# Shaping a minibinder against an OmpH family protein

The starting design is an 86-residue minibinder with three helices, set against a largely helical site on an OmpH family outer membrane protein from Pseudomonadota. All structures and binding effects described here are computed rather than measured.

Target sequence: MKKLLIGSALSLAVVLPTMSHAQAATKIGFVNTERILRDSKFAVESQKKLERDFSKRQKELEDLATKVKAEATKLDKDAITLPEAEKVRRQRDLAEMDRDFQRKRREFEEDLAQRKNQVVGELVERANRVIRQIAEKENYDIIFQEAVYANKRIDITDQVLSSLDNAK

Starting binder: SPFIAYYYDYMANRILAVARELAKDDDSPEVRRRIRDAEDLVRAIRRLARRQFRGKDDEELVEEARRLYRELERKYREFIAFLDEQ

Predicted structure:
Amino acid sequence: MKKLLIGSALSLAVVLPTMSHAQAATKIGFVNTERILRDSKFAVESQKKLERDFSKRQKELEDLATKVKAEATKLDKDAITLPEAEKVRRQRDLAEMDRDFQRKRREFEEDLAQRKNQVVGELVERANRVIRQIAEKENYDIIFQEAVYANKRIDITDQVLSSLDNAK
Amino acid sequence: SPFIAYYYDYMANRILAVARELAKDDDSPEVRRRIRDAEDLVRAIRRLARRQFRGKDDEELVEEARRLYRELERKYREFIAFLDEQ
């Protein structure tokens, strides 16, 4: 349809407009993943829920750690005046209390790590779905998640956050 | 955010899984060394992510995790280039 005019135009301008329509420029996007992890509604609500779900156990662990330390200190001060049988009994009770603390601390740390992994996995999957939907609808060829520099014009982070926060 | 260092741990494990799959039939010492270097970086990132107890954002931990993750990505690109030259 527009093949024409090549031969007749002594002007490169006639040929160049036809060549310039050969293909659209590559459409590039950028997403700041750390902003999604910090600022998305899912991330913010997950952080609040994590704090509520674990705050009591963290307090209980802090109190137990203090109690173990206080008993160890008191036993050290009392040891010289205690009957041997009483000293042995208190050392055994302290060891049992410390073992209980260490077990509860490990359980807490593992439960917390598992919960954070679940949140990250869910958020990554949701974000990837939204990013893919935007790319398909708006014809992005590639979306980078890391760059030394990204012009704000190609930064779709706010669009991803908006879509992520409004979905379901 | 209590999730950023865990994100780098999550992504690092995915990179390592892909690298291991690419290397599964190659028992050469150089491939094994490159996989081992990647494994060491993943373990370091995991340790940083797990040092947090509650949802506090430790900026120094996140910065170190990000730095190690960028190093892992660089090693992965070098690994791909090495395999491509084979």

Helix 1 supplies most of the interface. Its F3, I4, Y7 and Y10 cover a hydrophobic surface that includes target L37, A43, V119, V120 and V124. Binder F53, in the loop after helix 2, reaches target F108, while R66 and R70 in helix 3 form salt bridges with target E34 and E146, respectively.

Each variant alters the best binder so far, called the working design, and is compared with it. Because changes come in groups, explanations of their individual effects are inferences.

## 1. P2A, Y7T, F53W and R70A

Near the binder's N-terminus, P2 touches target Q47, and Y7 covers target T33, L37 and V124. F53 meets target F108, and R70 pairs with target E146.

The variant ranks far worse and is dropped. W53 reaches target L50, F54, Q58 and L112, but T7 loses target T33 and V124, and A70 cannot form a salt bridge. These losses probably outweigh the added loop packing.

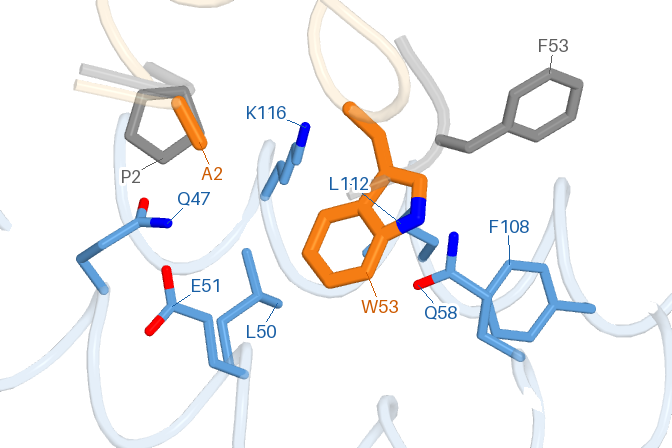
F53W and P2A near target Q47, L50, Q58 and F108, with old side chains gray, new ones orange and target residues blue. Dashes in these pictures mark polar contacts in a single prediction; the text counts only contacts that most of the models share.

## 2. F53G, R54F and G55L

In the binder's loop, F53 rests on target F108, R54 grazes target E51 and Q58, and G55 has no lasting partner.

The combination is predicted to improve binding and becomes the working design. Binder F54 settles against target L50, F54, S55, Q58 and L112, and L55 against target L50 and E51. The loop backbone hydrogen-bonds to target K116 and Q47. Nonpolar side chains likely suit this patch, and glycine may help the loop bend into place.

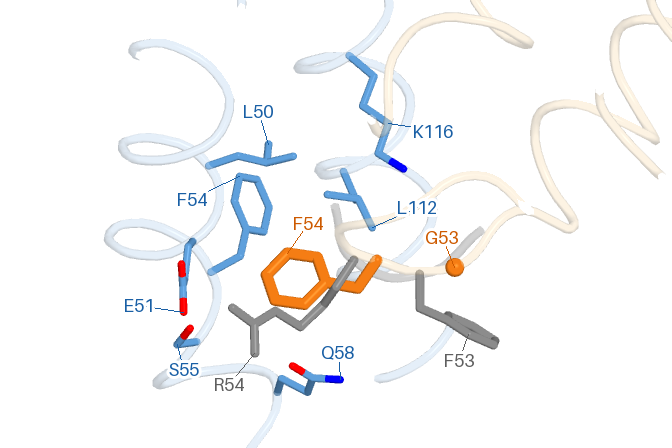
R54F and F53G beside target L50, F54, Q58, L112 and K116.

## 3. F3V, Y8K and G53W

Binder F3 nestles among target A43, S46, Q47, K116, V119 and V120. Y8 hydrogen-bonds to target E34, and the G53 backbone to target K116.

This variant ranks much lower. The binder shifts, and V3 only skims target L37 and V120. K8 pairs with target E34, while W53 trades the backbone bond for packing on target Q58, L61 and F108. Valine is probably too small to replace the ring.

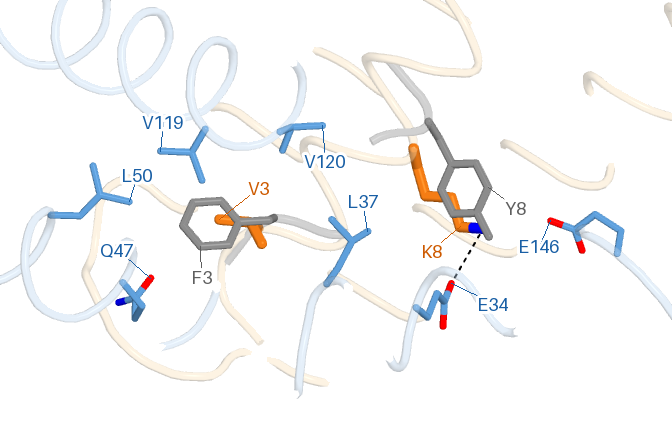
F3V and Y8K with target E34, L37, V119 and V120.

## 4. F3K, R50H and L55Y

F3 occupies the pocket beside target V119 and V120, and R50 in helix 2 brushes target A113. L55 lies against target L50 and E51.

The changes are computed to be strongly unfavorable. The binder cannot be placed reliably, so no new contacts explain the result. Putting a charged lysine into the largely nonpolar pocket is one plausible cause.

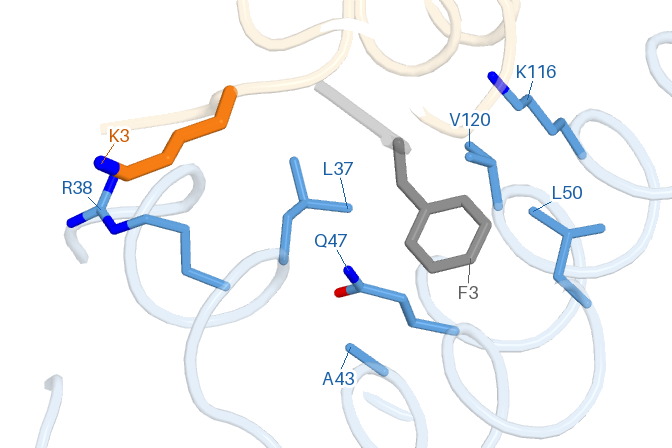
F3K, overlaid on the working design's pose, near target L37, A43, K116 and V120.

## 5. F3H, Y8R, F54D and R70K

Binder F3 and F54 cover the patches around target V120 and L112, respectively. Y8 bonds to target E34, and R70 to target E146.

Together, the changes are predicted to impair binding severely. H3 contacts target L37 and A43 but leaves the valines, and D54 keeps only glancing contacts. R8 and K70 pair with target E146, which apparently cannot make up for the lost aromatic packing.

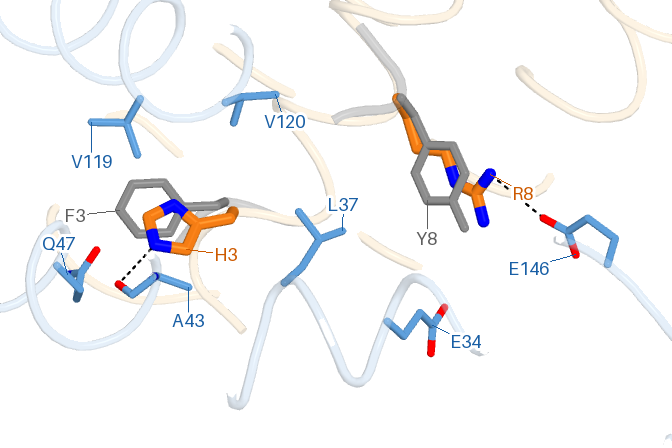
F3H and Y8R among target E34, L37, A43, V120 and E146.

## 6. Y6R, Y8A and R50L

On helix 1, Y6 lies along target A113, K116 and N117, and Y8 bonds to target E34. R50 lightly touches target A113.

The result ranks far lower. R6 keeps the tyrosine's partners and hydrogen-bonds to target N117, L50 stays peripheral, and A8 loses contact. The missing Y8 interaction may matter, as may the loss of the R70 salt bridge or the new positive charge near target K116.

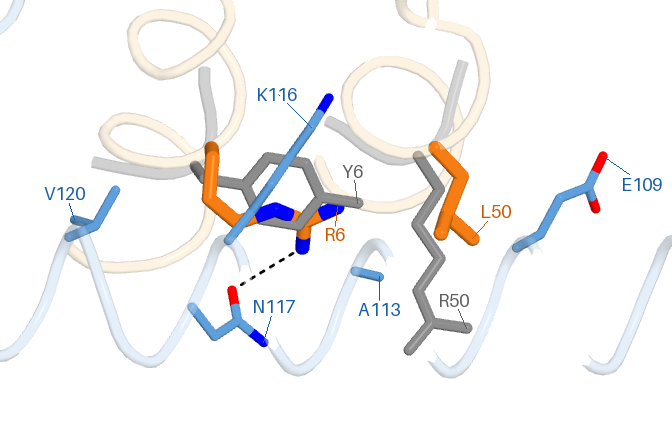
Y6R and R50L near target E109, A113, K116 and N117.

## 7. P2H, Y8W, Y10R and R66K

P2 touches target Q47, Y8 and R66 engage target E34, and Y10 covers target V120, G121 and V124.

The variant ranks worse. H2 hydrogen-bonds to target Q47, and W8 and K66 preserve the links to target E34. R10, however, scarcely reaches the surface, and the loop's backbone bonds to target K116 disappear. Arginine is probably a poor match for the nonpolar patch beneath position 10.

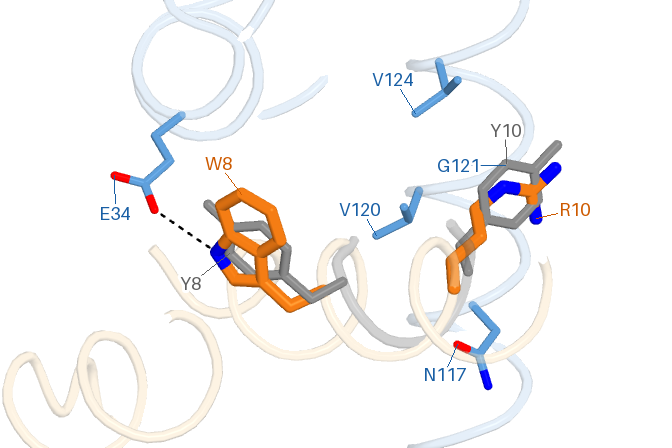
Y10R and Y8W with target E34, V120, G121 and V124.

## 8. F3E, D9Q and G53E

F3 fills its pocket between target A43 and V120, D9 grazes target N117, and the G53 backbone bonds to target K116.

This set is computed to be highly unfavorable. Q9 gains a hydrogen bond to target N117, but E3 retains only target V120 and E53 disengages. Burying a carboxylate is costly, which likely makes glutamate unsuitable at position 3.

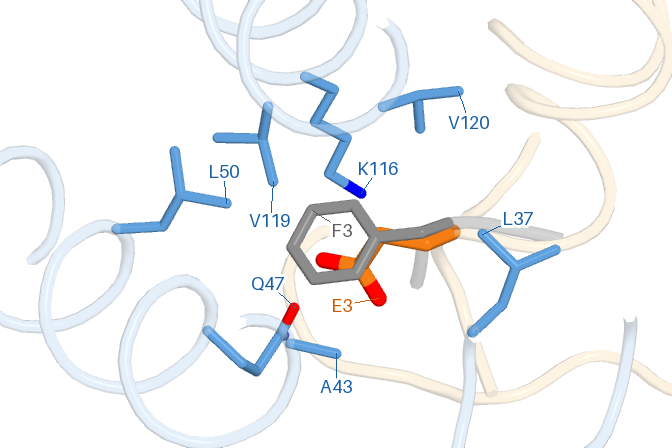
F3E among target A43, Q47, K116, V119 and V120.

## 9. D9A, Y10L and K24R

Along helix 1, D9 brushes target N117, Y10 covers target V120, G121 and V124, and K24 has no stable target contact.

The ranking is essentially unchanged, and the changes are not kept. L10 still packs against target V120 and V124, while A9 and R24 lack partners. Set beside variant 7, this suggests that position 10 needs hydrophobic bulk more than an aromatic ring.

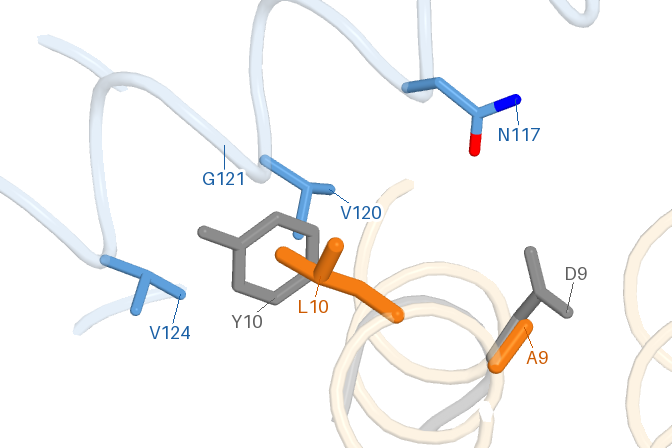
Y10L and D9A beside target N117, V120, G121 and V124.

## 10. S1N, I4A and Y7P

S1 hydrogen-bonds to the backbone of target L37. I4 rests on target E34 and L37, and Y7 on target T33, L37 and V124.

Predicted binding is greatly impaired. N1 loses the hydrogen bond, A4 no longer reaches the target, and P7 keeps only target L37. Besides removing packing, proline may distort helix 1 because it lacks a backbone amide hydrogen.

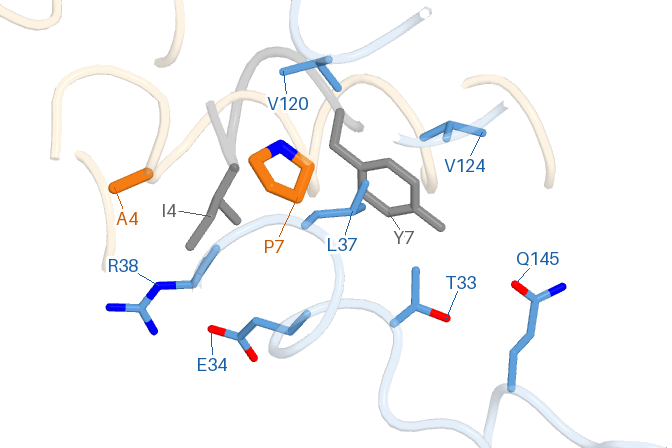
Y7P and I4A near target T33, E34, L37 and V124.

## 11. P2V, G53N, F54R and L55G

P2 touches target Q47, and G53 bonds to target K116. Binder F54 and L55 cover the patch around target L50.

The variant ranks lower. V2 and N53 contact target K116, but G55 has no partner and R54 approaches the like charge of target R105. Reversing the hydrophobic changes of variant 2 is the likely cost.

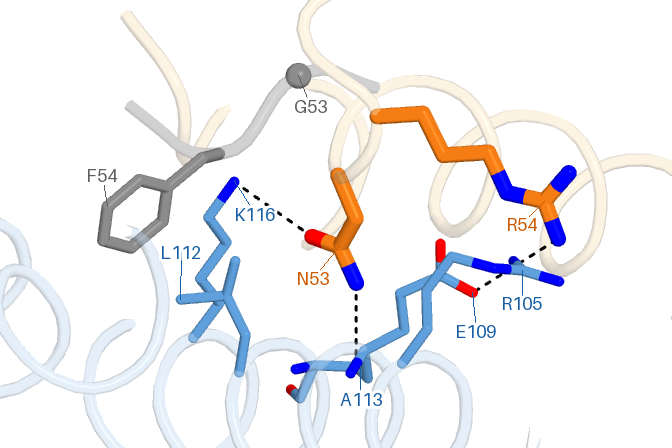
F54R and G53N near target R105, L112 and K116, with the old binder overlaid on the new pose.

## 12. P2V, V31T and I80L

P2 sits against target Q47. Neither V31 in helix 2 nor I80 in helix 3 consistently touches the target.

This variant ranks about the same, so the working design stays. V2 adds packing on target K116 and R50 pairs with target E110, while L55 loses target L50. Proline appears dispensable at position 2, which points to the loop as the problem in variant 11.

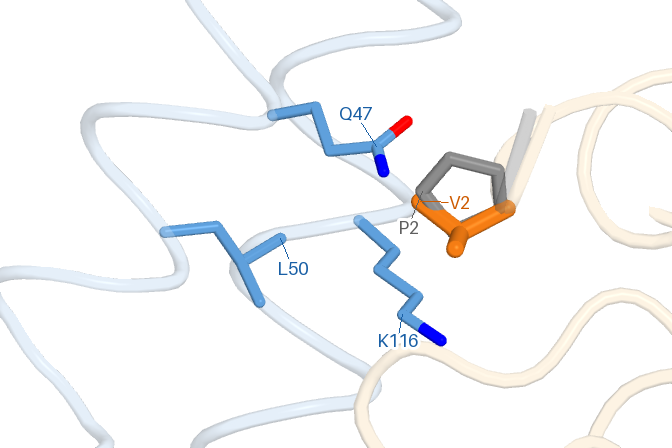
P2V beside target Q47, L50 and K116.

## 13. I4H, M11H and R70N

I4 packs against target E34 and L37, M11 in helix 1 skims target Q145, and R70 pairs with target E146.

The changes are computed to be unfavorable. H4 keeps the same neighbors and H11 remains marginal, but N70 loses the salt bridge and Y8 its hydrogen bond to target E34. Weaker engagement of these acidic residues may explain the decline, as may greater polarity at position 4.

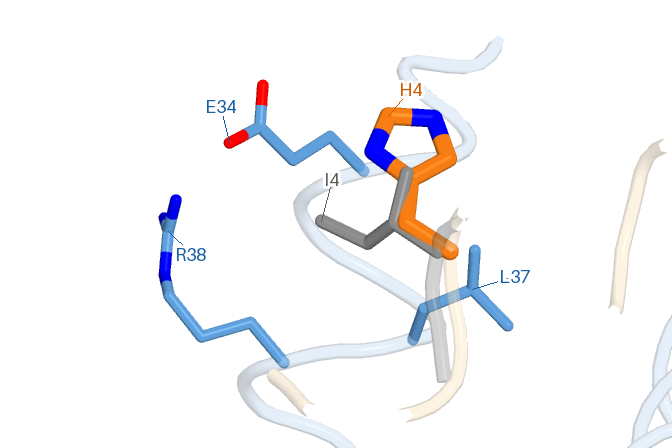
I4H with target E34, L37 and R38.

## 14. R50Y, F54L, R66K and R70V

R50 brushes target A113, and binder F54 spans target L50, F54, S55, Q58 and L112. R66 and R70 pair with target E34 and E146.

The combination ranks worse. Y50 packs on target A113, and K66 keeps its salt bridge. L54 retains most of the ring's partners but loses target S55 and the backbone bond to target K116, while V70 releases target E146. Either of these last changes could be responsible.

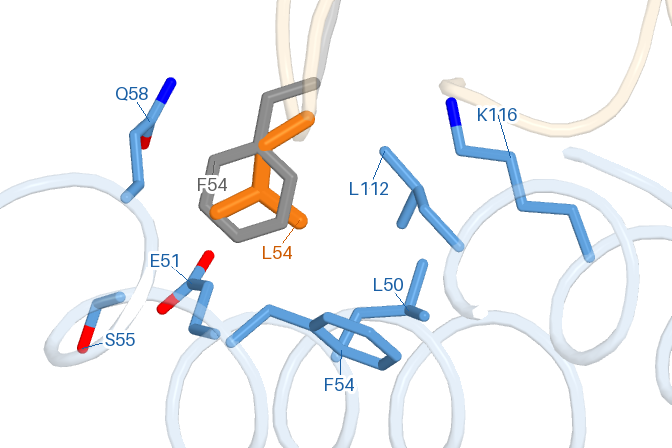
F54L among target L50, F54, S55, Q58 and L112.

## 15. S1R, P2E and L55F

S1 contacts target L37 and R38, and P2 touches target Q47. L55 packs on target L50 and E51, its backbone bonded to target Q47.

The variant ranks far lower. Although E2 forms a salt bridge with target K116, R1 loses the serine's hydrogen bond. F55 moves to target E51 and Q58 and gives up its backbone bond. The larger residues at positions 1 and 55 may fit poorly.

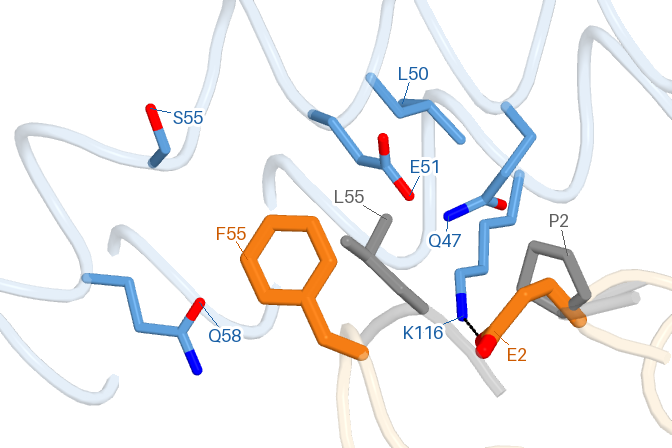
L55F and P2E near target Q47, L50, E51, Q58 and K116.

## 16. S1R, D9E and F54N

S1 bonds to the backbone of target L37, D9 grazes target N117, and binder F54 fills the patch between target L50 and L112.

These changes are predicted to impair binding sharply. R1 lies near the like charge of target R38, E9 stays marginal, and N54 keeps only target L112. Repulsion and lost hydrophobic packing probably both contribute.

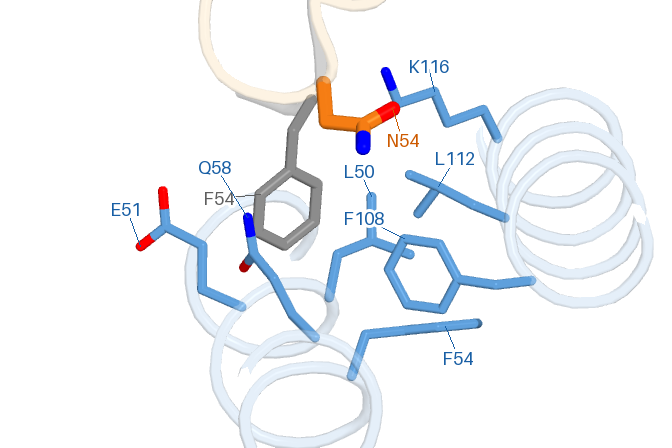
F54N with target L50, F54, Q58, F108 and L112.

## 17. A49R, Q52S, E73L and I80L

A49 lies in helix 2, Q52 in the following loop, and E73 and I80 in helix 3. None has a persistent target contact.

The variant ranks higher and becomes the working design. S52 hydrogen-bonds to target K116, which also exchanges its bond to the binder F54 backbone for one to the P2 backbone. Binder L73 and Y69 pack against target E146, R49 just reaches target N117, and L80 makes no contact. The serine's bond and the removal of an acidic residue near target E146 are plausible contributors.

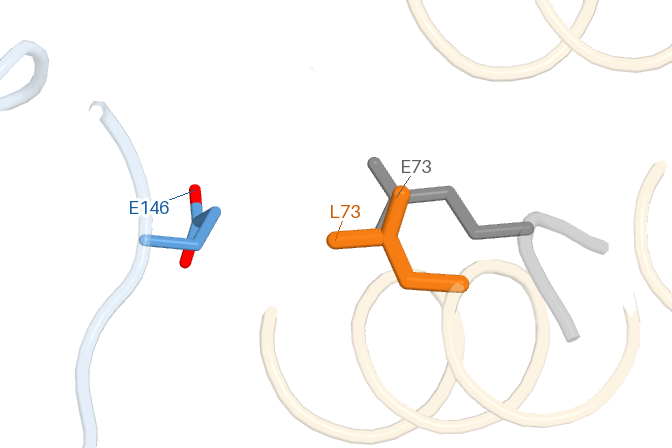
E73L beside target E146.

## 18. S1L, G53D and F54D

S1 bonds to target L37, and G53 to target K116. Binder F54 now touches target F108 as well as the rest of its patch.

The changes are computed to be very unfavorable. D53 forms a salt bridge with target K116, but binder P2 and S52 lose their bonds to that lysine, and L1 and D54 disengage. Again, a charge pair seems unable to replace hydrophobic packing and hydrogen bonds.

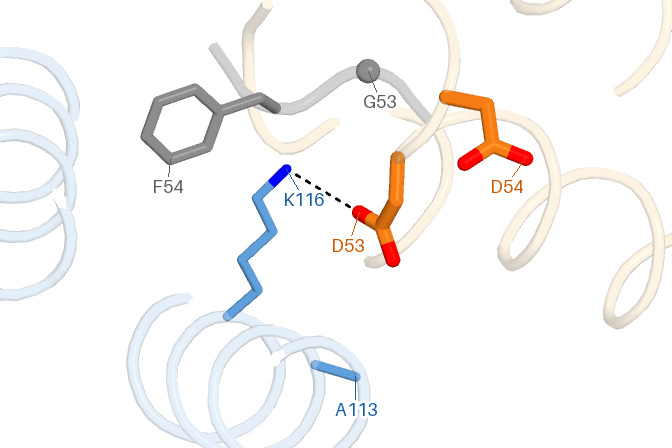
F54D and G53D near target A113 and K116, with the old binder overlaid on the new pose.

## The final design and what the target favors

Variant 17 is the best design overall and ranks far better than the start. It carries F53G, R54F and G55L from variant 2, together with A49R, Q52S, E73L and I80L.

Final binder: SPFIAYYYDYMANRILAVARELAKDDDSPEVRRRIRDAEDLVRAIRRLRRRSGFLKDDEELVEEARRLYRELLRKYREFLAFLDEQ

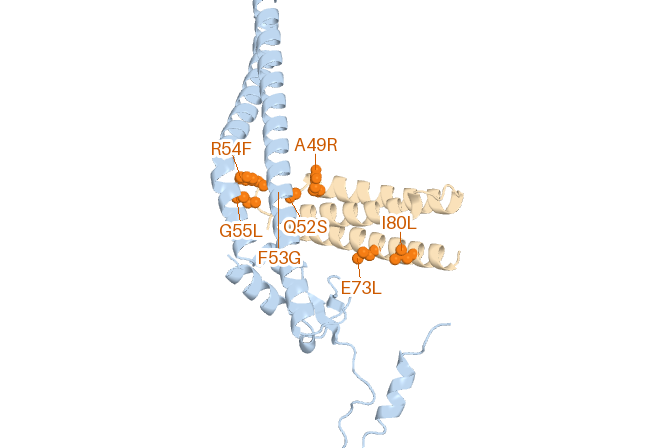
The final complex, with the target pale blue, the binder pale orange and side chains that differ from the start shown as orange spheres.

The predictions favor two hydrophobic anchors on the binder. One is helix 1, with F3 beside target A43, V119 and V120, supported by I4, Y7 and either tyrosine or leucine at position 10. The other is the loop, with F54 and L55 on the patch around target L50 and L112. Every variant that replaces binder F3 or F54 ranks lower, although always alongside other changes.

Around these anchors, the predictions favor serine at position 1 and the small residues S52 and G53, which offer hydrogen bonds to target K116. Binder Y6 lies along that same lysine. Y8 and a basic residue at position 66 suit target E34, while R70 with nonpolar L73 nearby suits target E146.

They argue against small, polar or charged residues at the anchors, proline at position 7, like charges near target R38, R105 or E146, and new salt bridges gained at the expense of hydrophobic packing.